# Antibody Fv substitutions against Rof from Amphritea

An arginine on a strand of the target, with tryptophan, isoleucine and methionine from the antibody gathered around it, was the landmark of this site. The target was the transcriptional antiterminator Rof from Amphritea, possibly a single domain of it.

Target sequence: MSEYIPIQCGLHDSYELACIRNLVDKVIWRGDDGQIHRHKLRFLTIEIKDGGEYLVAADQDGIPFHIRLDRIESMPPGHQKA

Starting Fv: VH: QVQLVQSGAEVKKPGASVKVSCKASGYTFRSHPIHWVRQAPGQGLEWMGYIDPYRGKAKYHQNFKDRVTMTRDTSISTAYMELSRLRSDDTAVYYCARISYSKTSPRMTVYWGQGTTVTVSS VL: DIVMSQSPSSLSASVGDRVTITCKSSQSADHEDWNIHMIAWYQQKPGKSPKLLIYWANRLESGVPDRFSGSGSGTDFTLTISSLQPEDFATYYCQQNTPIWTFGQGTKLEIK

A model of the two together, with the target as the first chain:
């Protein structure tokens, strides 16, 4: 797994706000296998593991997803590119 | 095993500040936000805010944002909550807590510190 | 912004009774068609830290007796103790727990 490069503060704040609002949106990311994953997920919180920041999210039945923020290719809800 | 161990009881005069510590063990400290919750005698639980230990940034409840500062020292796995301009109605037990989401199952839990009694009296 | 209102504020009951405590949020935490709700229930005994009983509205924390259950959706949530035991004397709190935490005022349960 590549070393985590912290995402920009504005983008991080948008993920944090989406978690605070507990939003549901499609999340697109590149997995450890190099493949693109796409799931409709409820934003729960941001956690840190192995020196990286992870979106903690769940599908409609609570199945967990821990997605490193620098691998997410979609935008968080409500984020506007600068 | 996850443990949150808080600093000892404090007695302060009105107008002073108090700084409560919360030392984490049994997990990687930088990995989870630390929340602060207080409880005045005979009263309910009141959320004060949290700190993100990785970025060192905090979010505060509106009622406390002018008087509270949450910090951390990652080298000793410790979060801090400092409340300034103390009043008698700040007398309470102050807790730290952290939420944990399972990586493999649809479960979560919450770990609590033992609490720190802060008494503000003349 | 969100307010969690518990009722009743206190109640007395006998061992073996069925007890129901309700919690109403000022703003729904639900999303359409989703089965998880960001509501937790805690038990707190005097001089002790709160203890998690129920998370995501209806899921039982490990080690909690199955006489405790949670239900509800939208703005209305319920904690039920199906057969009250002497050790259930405590104060109970509901909570909405996104990264922002909001607690109900608490319900003091006295065993008579």
């Amino acid at each position: 797994m590549s070393e985590y490069i912290p995402i920009q503060c504005g983008l991080h704040d948008s993920y944090e706000l989406a978690c605070i609002r507990n939003l549901v949106d499609k999340v697109i990311w590149r997995g450890d296998d190099g493949q693109i994953h796409r799931h409709k997920l409820r934003f729960l919180t941001i956690e840190i593991k192995d020196g990286g920041e992870y979106l903690v999210a769940a599908d409609q039945d609570g199945i967990p997803f821990h997605i490193r923020l620098d691998r997410i290719e979609s935008m968080p809800p409500g984020h506007q590119k600068a | 095993q996850v443990q949150l161990v808080q600093s000892g009881a404090e007695v302060k005069k009105p107008g002073a500040s108090v700084k409560v510590s919360c030392k984490a063990s049994g997990y990687t400290f930088r990995s989870h936000p630390i929340h602060w919750v207080r409880q005045a005698p005979g009263q309910g639980l009141e959320w004060m805010g949290y700190i993100d230990p990785y970025r060192g940034k905090a979010k505060y409840h509106q009622n406390f944002k002018d008087r509270v500062t949450m910090t951390r020292d990652t080298s000793i796995s410790t979060a801090y909550m400092e409340l300034s301009r103390l009043r008698s109605d700040d007398t309470a037990v102050y807790y730290c807590a952290r939420i944990s989401y399972s990586k493999t199952s649809p479960r979560m839990t919450v770990y609590w510190g033992q609490g720190t009694t802060v008494t503000v009296s003349s | 912004d969100i307010v969690m209102s518990q009722s009743p504020s206190s109640l007395s009951a006998s061992v073996g009774d069925r007890v129901t405590i309700t919690c109403k949020s000022s703003q729904s935490a639900d999303h359409e068609d989703w089965n998880i709700h960001m509501i937790a229930w805690y038990q707190q005994k005097p001089g002790k830290s709160p203890k998690l009983l129920i998370y995501w509205a209806n899921r039982l924390e490990s080690g909690v007796p199955d006489r405790f259950s949670g239900s509800g959706s939208g703005t209305d949530f319920t904690l039920t103790i199906s057969s009250l035991q002497p050790e259930d004397f405590a104060t109970y709190y509901c909570q909405q727990n996104t990264p922002i935490w909001t607690f109900g005022q608490g319900t003091k349960l006295e065993i008579k």

Every structure here was predicted, and every effect came from the model's interface score rather than from measurement. Antibody residues are marked HC (heavy chain) or LC (light chain), and numbering runs sequentially along each chain shown.

In the starting model, CDR-L1 covered that arginine, target R42, and CDR-L3 met the helical target residues C19 and I20. The heavy chain loops reached across target L44, T45, I48 and E53. Each mutant was made from, and compared with, the best design up to that point, called the parent sequence.

## 1. HC Y50F + LC T98Y

This double mutant scored far below the parent sequence and was dropped. HC Y50 in CDR-H2 had hydrogen-bonded to target E16, while LC T98 in CDR-L3 had bonded to the backbone of target I20 and rested against N22. Phenylalanine lacks the hydroxyl for the first bond, and tyrosine is probably too long for the second. The mutant could not be placed reliably, and the two effects could not be separated.

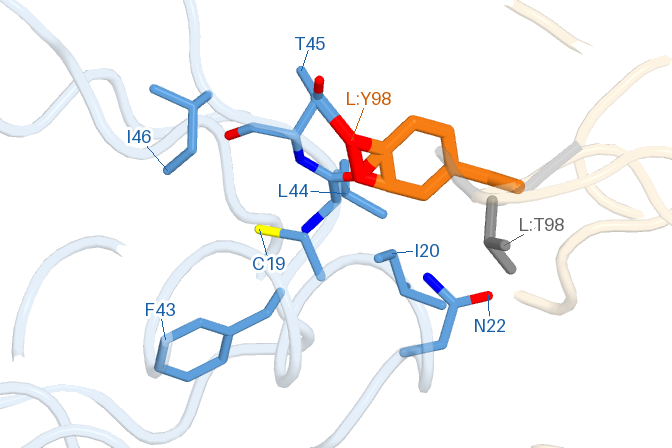
LC T98Y, with the old side chain in gray, the new one in orange, and target residues including C19, I20 and N22 in blue. Each close-up shows one of several predicted models, with close polar atoms joined by dashes; a bond that most other predictions lack is treated as absent in the text.

## 2. HC Y50K + HC R55L

Together, these CDR-H2 substitutions were predicted to destabilize the complex severely. HC R55 had lain against target H12 and formed a salt bridge with target E53, which leucine cannot do. Lysine at HC 50 might in principle have paired with target E16, but no dependable binding geometry emerged. Either substitution could have been responsible.

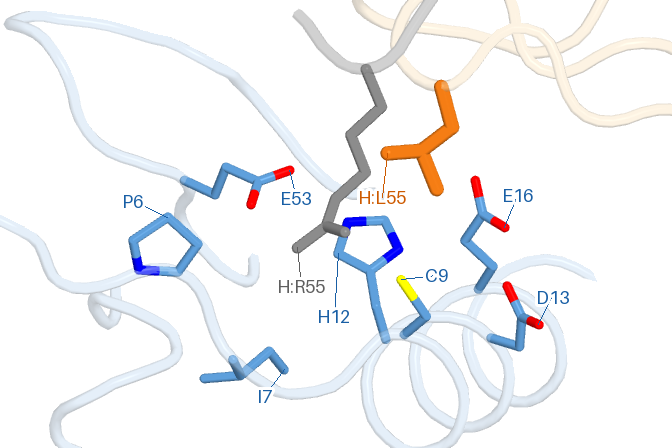
HC R55L beside target H12, D13, E16 and E53.

## 3. LC T98W

LC T98W alone gave what was expected to be a much weaker binder. Its position on the target was uncertain, but an indole probably could not fit where the small threonine had reached the backbone of target I20. Bulk at this position may also have hurt mutant 1.

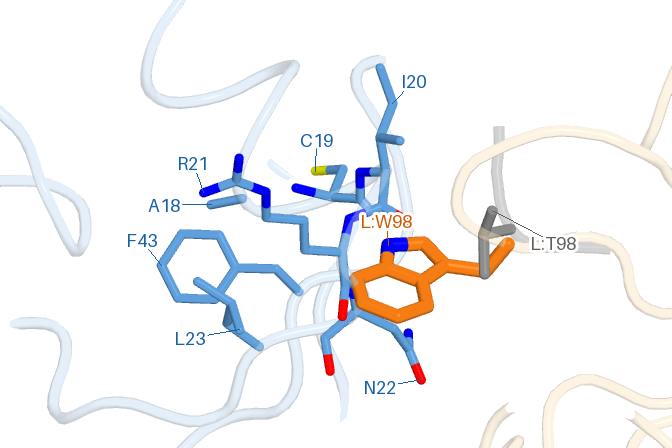
LC T98W, laid onto the parent's pose, near target I20, R21 and N22.

## 4. LC A29D + LC W34F

This CDR-L1 pair scored above the parent sequence, and both substitutions were carried forward. LC F34 covered the same target residues as the tryptophan had: V24, K40, L41, R42, D59 and Q60. LC D29, like the alanine, only grazed target R42, although it brought a complementary charge. Elsewhere, LC D33 gained a salt bridge with target K40, and LC T98 a hydrogen bond to the backbone of target R21. The smaller ring appeared sufficient, but neither substitution could be credited alone.

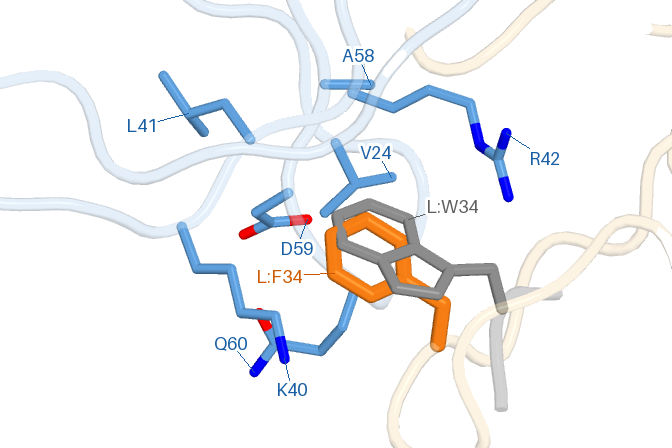
LC W34F among target V24, K40, R42, D59 and Q60.

## 5. HC Y101F

A weaker binder was expected from HC Y101F in CDR-H3. The tyrosine had sat against target L44 and T45 and hydrogen-bonded to target N22. Phenylalanine kept that packing and added target V56, but lost the bond, while LC T98 lost its bond to target R21. The hydroxyl seemed to matter, since even a regained salt bridge between HC R55 and target E53 did not compensate.

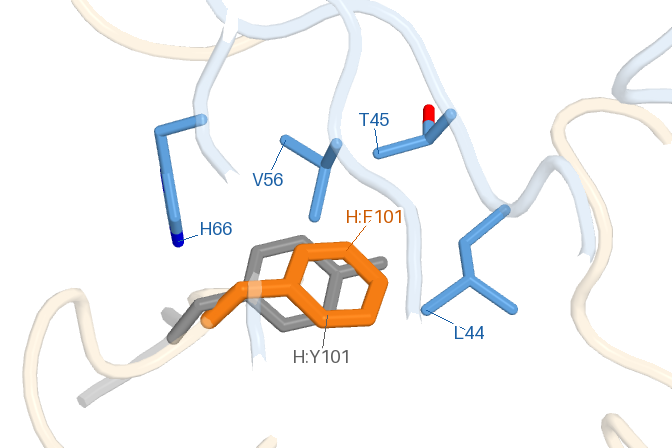
HC Y101F, with the parent laid onto the mutant's pose, near target L44, T45 and V56.

## 6. HC R30F + LC D29G

The mutant carrying HC R30F + LC D29G scored below the parent sequence. At HC 30 in CDR-H1, old and new side chains alike only brushed target I48. LC G29 made a backbone hydrogen bond to target R42 and HC H32 gained one to target E47, while LC T98 lost its bond to target R21. These contacts did not clearly explain the decline, though removing either charge may have contributed.

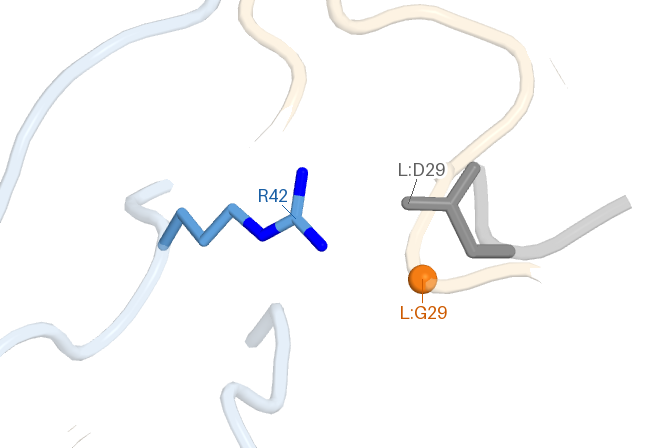
LC D29G next to target R42.

## 7. LC D33S

A large destabilization was predicted for LC D33S in CDR-L1. The aspartate had formed a salt bridge with target K40, and the serine mutant had no well-defined placement. A short, neutral side chain cannot replace an ion pair, so the charge probably helped to seat the loop in this parent.

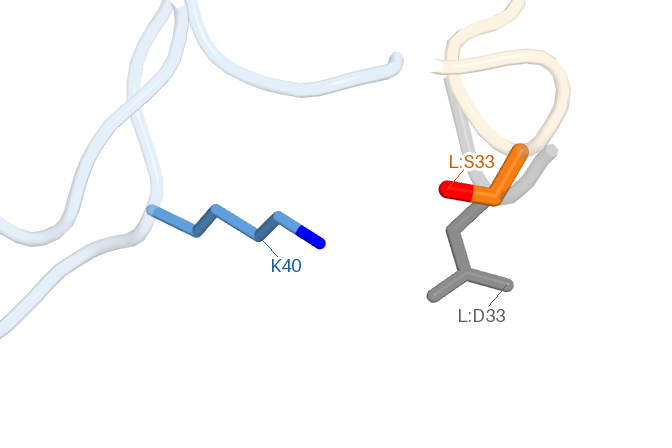
LC D33S next to target K40.

## 8. HC R55Q

HC R55Q scored below the parent sequence. In the parent's model the arginine made only glancing contact with target L17, and the mutant's geometry was unreliable, so the contacts gave no direct explanation. The salt bridge to target E53 seen in other models suggested that the positive charge was useful.

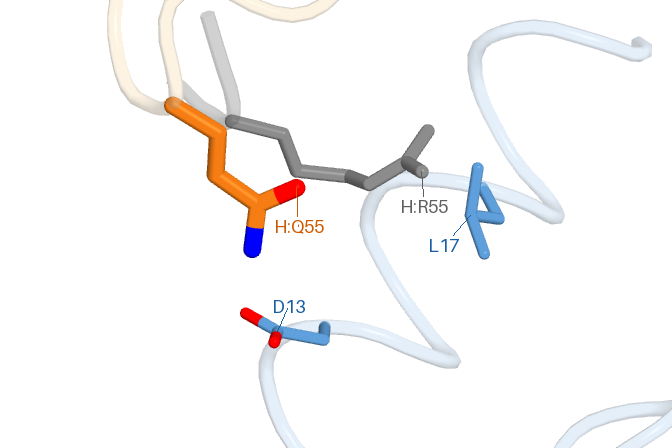
HC R55Q, laid onto the parent's pose, with target D13 and L17.

## 9. HC S31W + HC P106L

These two substitutions were expected to make a far weaker binder. HC S31 in CDR-H1 had lain at the fringe of target T45 and I46, and HC P106 in CDR-H3 had pressed against target G62 and I63. The mutant did not dock convincingly. Crowding by tryptophan and loss of proline's restraint on the loop were both plausible causes.

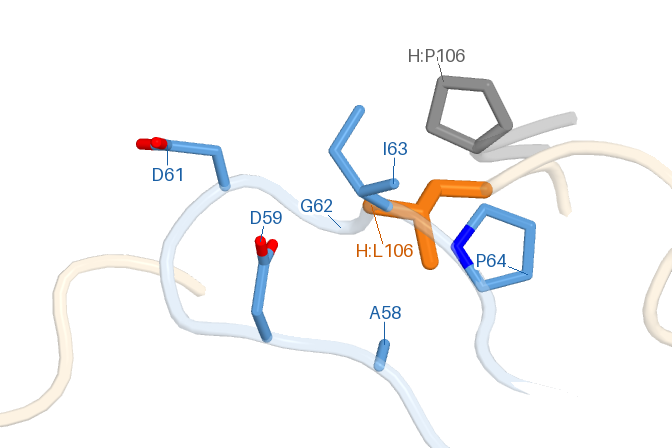
HC P106L, laid onto the parent's pose, near target G62, I63 and P64.

## 10. LC F34L

With LC F34L, the design scored far below the parent sequence. The phenyl ring had spread over the patch formed by target V24, K40 to R42, D59 and Q60, and with leucine no trustworthy complex was obtained. Leucine is also hydrophobic, so this surface seemed to need the broad, flat face of a ring.

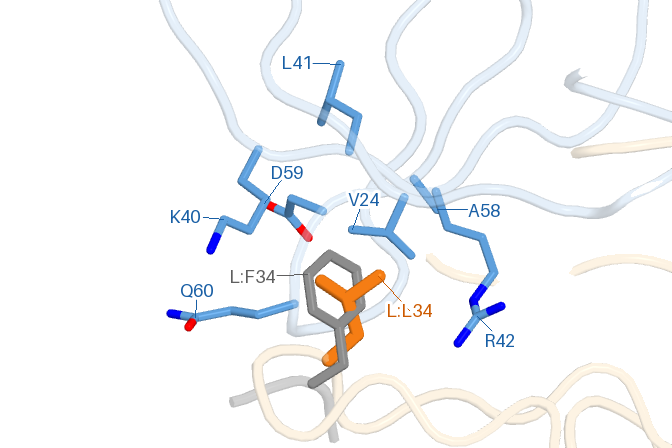
LC F34L among target V24, K40, L41, R42 and Q60.

## 11. LC P99L

LC P99L in CDR-L3 was predicted to stabilize the complex greatly, and this mutant became the parent sequence. Proline had scarcely reached target I20 and R21, whereas leucine settled against target C19 and I20, a nonpolar spot suited to an aliphatic side chain.

The antibody also shifted. HC S31, HC H32 and HC Y50 gained hydrogen bonds to target I48, E47 and E16, respectively, while the salt bridge between LC D33 and target K40 was lost, along with some CDR-H2 packing. The benefit probably reflected both the local fit and the reseated heavy chain.

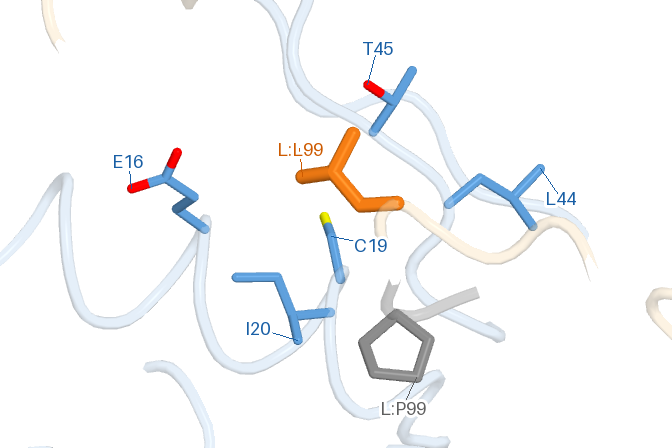
LC P99L, with the parent laid onto the mutant's pose, near target E16, C19 and I20.

## 12. HC S105I

HC S105I scored level with the parent sequence and was not kept. This CDR-H3 serine had only skirted target G62 and P64, and isoleucine remained at the margin of P64. The position apparently lay too far out for added hydrophobic bulk to count.

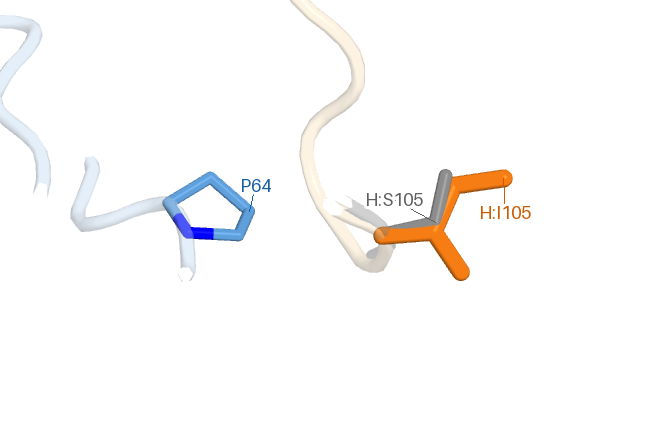
HC S105I next to target P64.

## 13. LC F34Y

The LC F34Y mutant was expected to be a stronger binder and took over as the parent sequence. Tyrosine kept the ring against target V24, R42, D59 and Q60 and added a hydrogen bond to the backbone of target K40. LC D29 exchanged a backbone hydrogen bond with target R42 for a salt bridge, while LC N35 lost its bond to target D61. The likely advantage was a polar anchor added to the aromatic face.

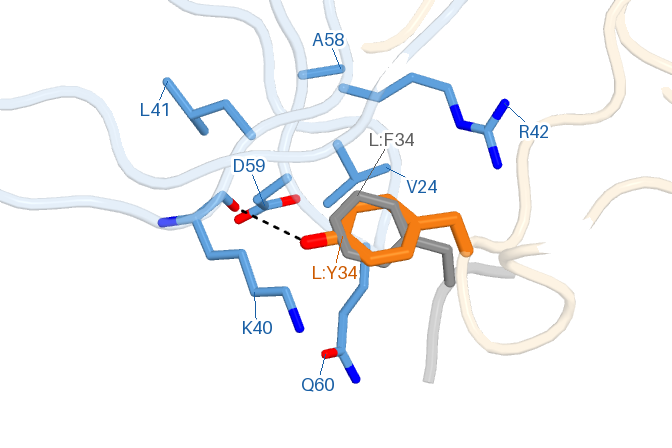
LC F34Y among target V24, K40, R42, D59 and Q60.

## 14. HC P33E + HC P106A

Replacing these two prolines was predicted to destabilize the complex sharply. HC P33 in CDR-H1 had hardly met target T45 and I46, whereas glutamate hydrogen-bonded to T45. HC A106 kept the contact with target G62 and added I63, although HC R30 no longer lay against target K49. The contacts did not account for so large a drop. One or both prolines may have held a loop in shape.

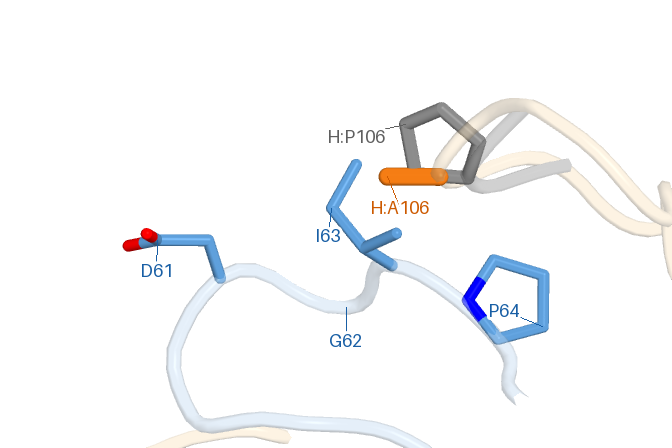
HC P106A beside target D61, G62, I63 and P64.

## 15. HC K59Y

HC K59Y in CDR-H2 scored far below the parent sequence. Lysine had been only marginally in touch with target E16 and I20, and tyrosine made fuller contact with I20, so packing did not explain the result. One possibility was that the lysine's charge had complemented the acidic target E16 from a distance.

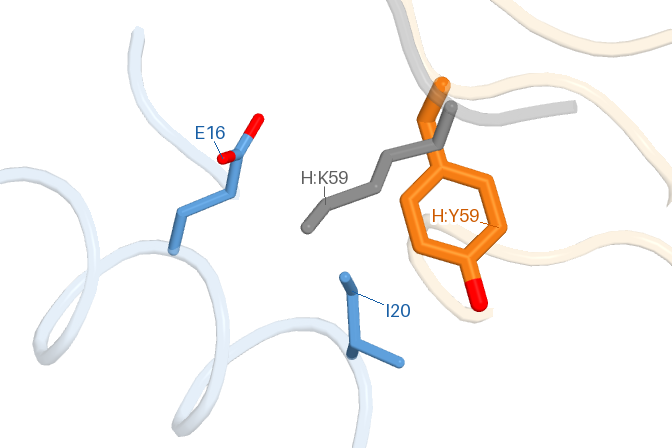
HC K59Y with target E16 and I20.

## 16. HC Y101A

A much weaker binder was predicted for HC Y101A. The ring had covered target L44, T45 and V56, while alanine made only faint contact with target E47 and H66. Hydrogen bonds from HC D52 to target H12 and from LC N35 to target Q60 also disappeared. Removing the ring probably left a gap over the strands and unsettled both chains.

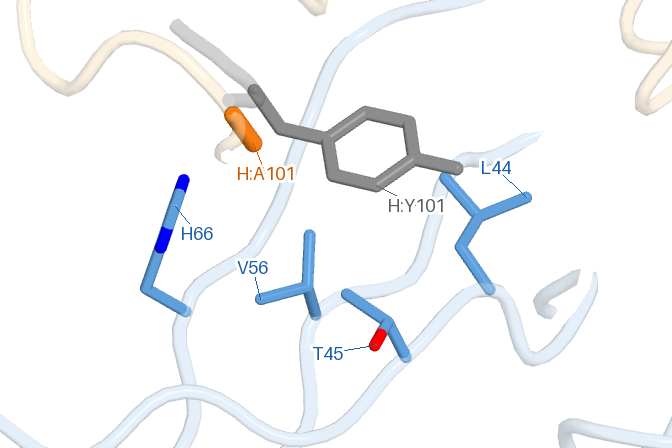
HC Y101A near target L44, T45, V56 and H66.

## 17. HC R55Y

HC R55Y was predicted to destabilize the complex markedly. In this parent, arginine lay against target H12, hydrogen-bonded to the backbone of target I7 and formed a salt bridge with target E53. Tyrosine contacted target C9 and H12 but made neither polar interaction, and HC D52 lost its bond to H12. As with glutamine earlier, a neutral residue seemed unable to replace the guanidinium group.

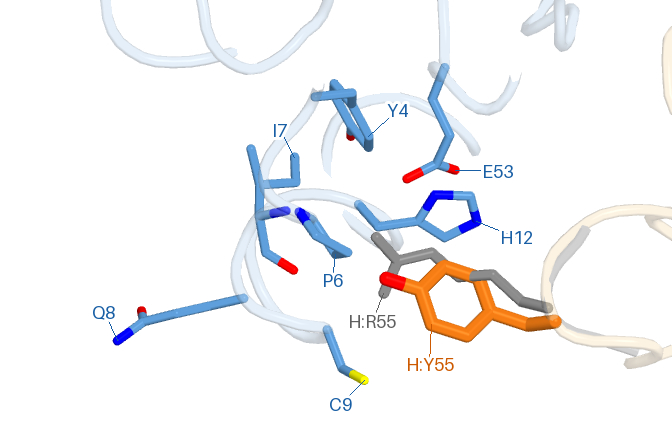
HC R55Y among target I7, C9, H12 and E53.

## 18. HC S31F + LC Y34I

This combination scored far below the parent sequence. HC F31 kept serine's main-chain hydrogen bond with target I48 and added packing there. LC I34 still touched target V24, R42, D59 and Q60 but lacked the bond to the backbone of target K40. HC R30 lost a salt bridge with target E47, while LC D33 regained one with target K40. Loss of the ring at LC 34 echoed mutant 10, though a cost from HC S31F could not be excluded.

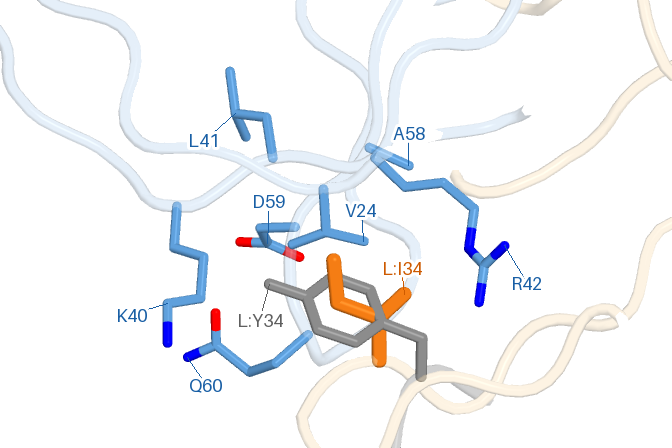
LC Y34I among target V24, K40, R42, D59 and Q60.

## The best design and what the target favors

The best design was mutant 13, which carried LC A29D + LC W34Y + LC P99L relative to the start. It scored far above the starting Fv, and its interface was predicted with confidence.

Final Fv: VH: QVQLVQSGAEVKKPGASVKVSCKASGYTFRSHPIHWVRQAPGQGLEWMGYIDPYRGKAKYHQNFKDRVTMTRDTSISTAYMELSRLRSDDTAVYYCARISYSKTSPRMTVYWGQGTTVTVSS VL: DIVMSQSPSSLSASVGDRVTITCKSSQSDDHEDYNIHMIAWYQQKPGKSPKLLIYWANRLESGVPDRFSGSGSGTDFTLTISSLQPEDFATYYCQQNTLIWTFGQGTKLEIK

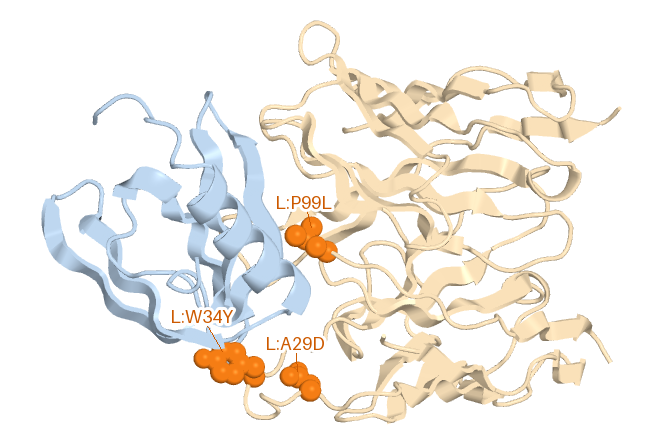
The whole final complex, with the target in pale blue, the antibody in pale orange, and the side chains that differ from the start as orange spheres.

On the light chain, the predictions favored an aromatic ring at LC 34 over target V24 and R42, preferably a tyrosine that could bond to the backbone of target K40. They favored leucine at LC 99 against target C19 and I20, beside a small, hydrogen-bonding threonine at LC 98. Aspartate suited LC 33 near target K40 and perhaps LC 29 near target R42, although the latter was never changed alone.

On the heavy chain, they favored tyrosine at HC 101 over target L44, T45 and V56, arginine at HC 55 by target H12 and E53, and lysine at HC 59 near target E16. Support for keeping HC Y50, HC P33 and HC P106 came only from double mutants.

The changes to avoid, by these predictions, were bulky rings at LC 98, aliphatic residues at LC 34, trimming of HC Y101, and neutral replacements for LC D33, HC R55 or HC K59. Extra contact alone was a poor guide, since several mutants gained packing and still scored lower.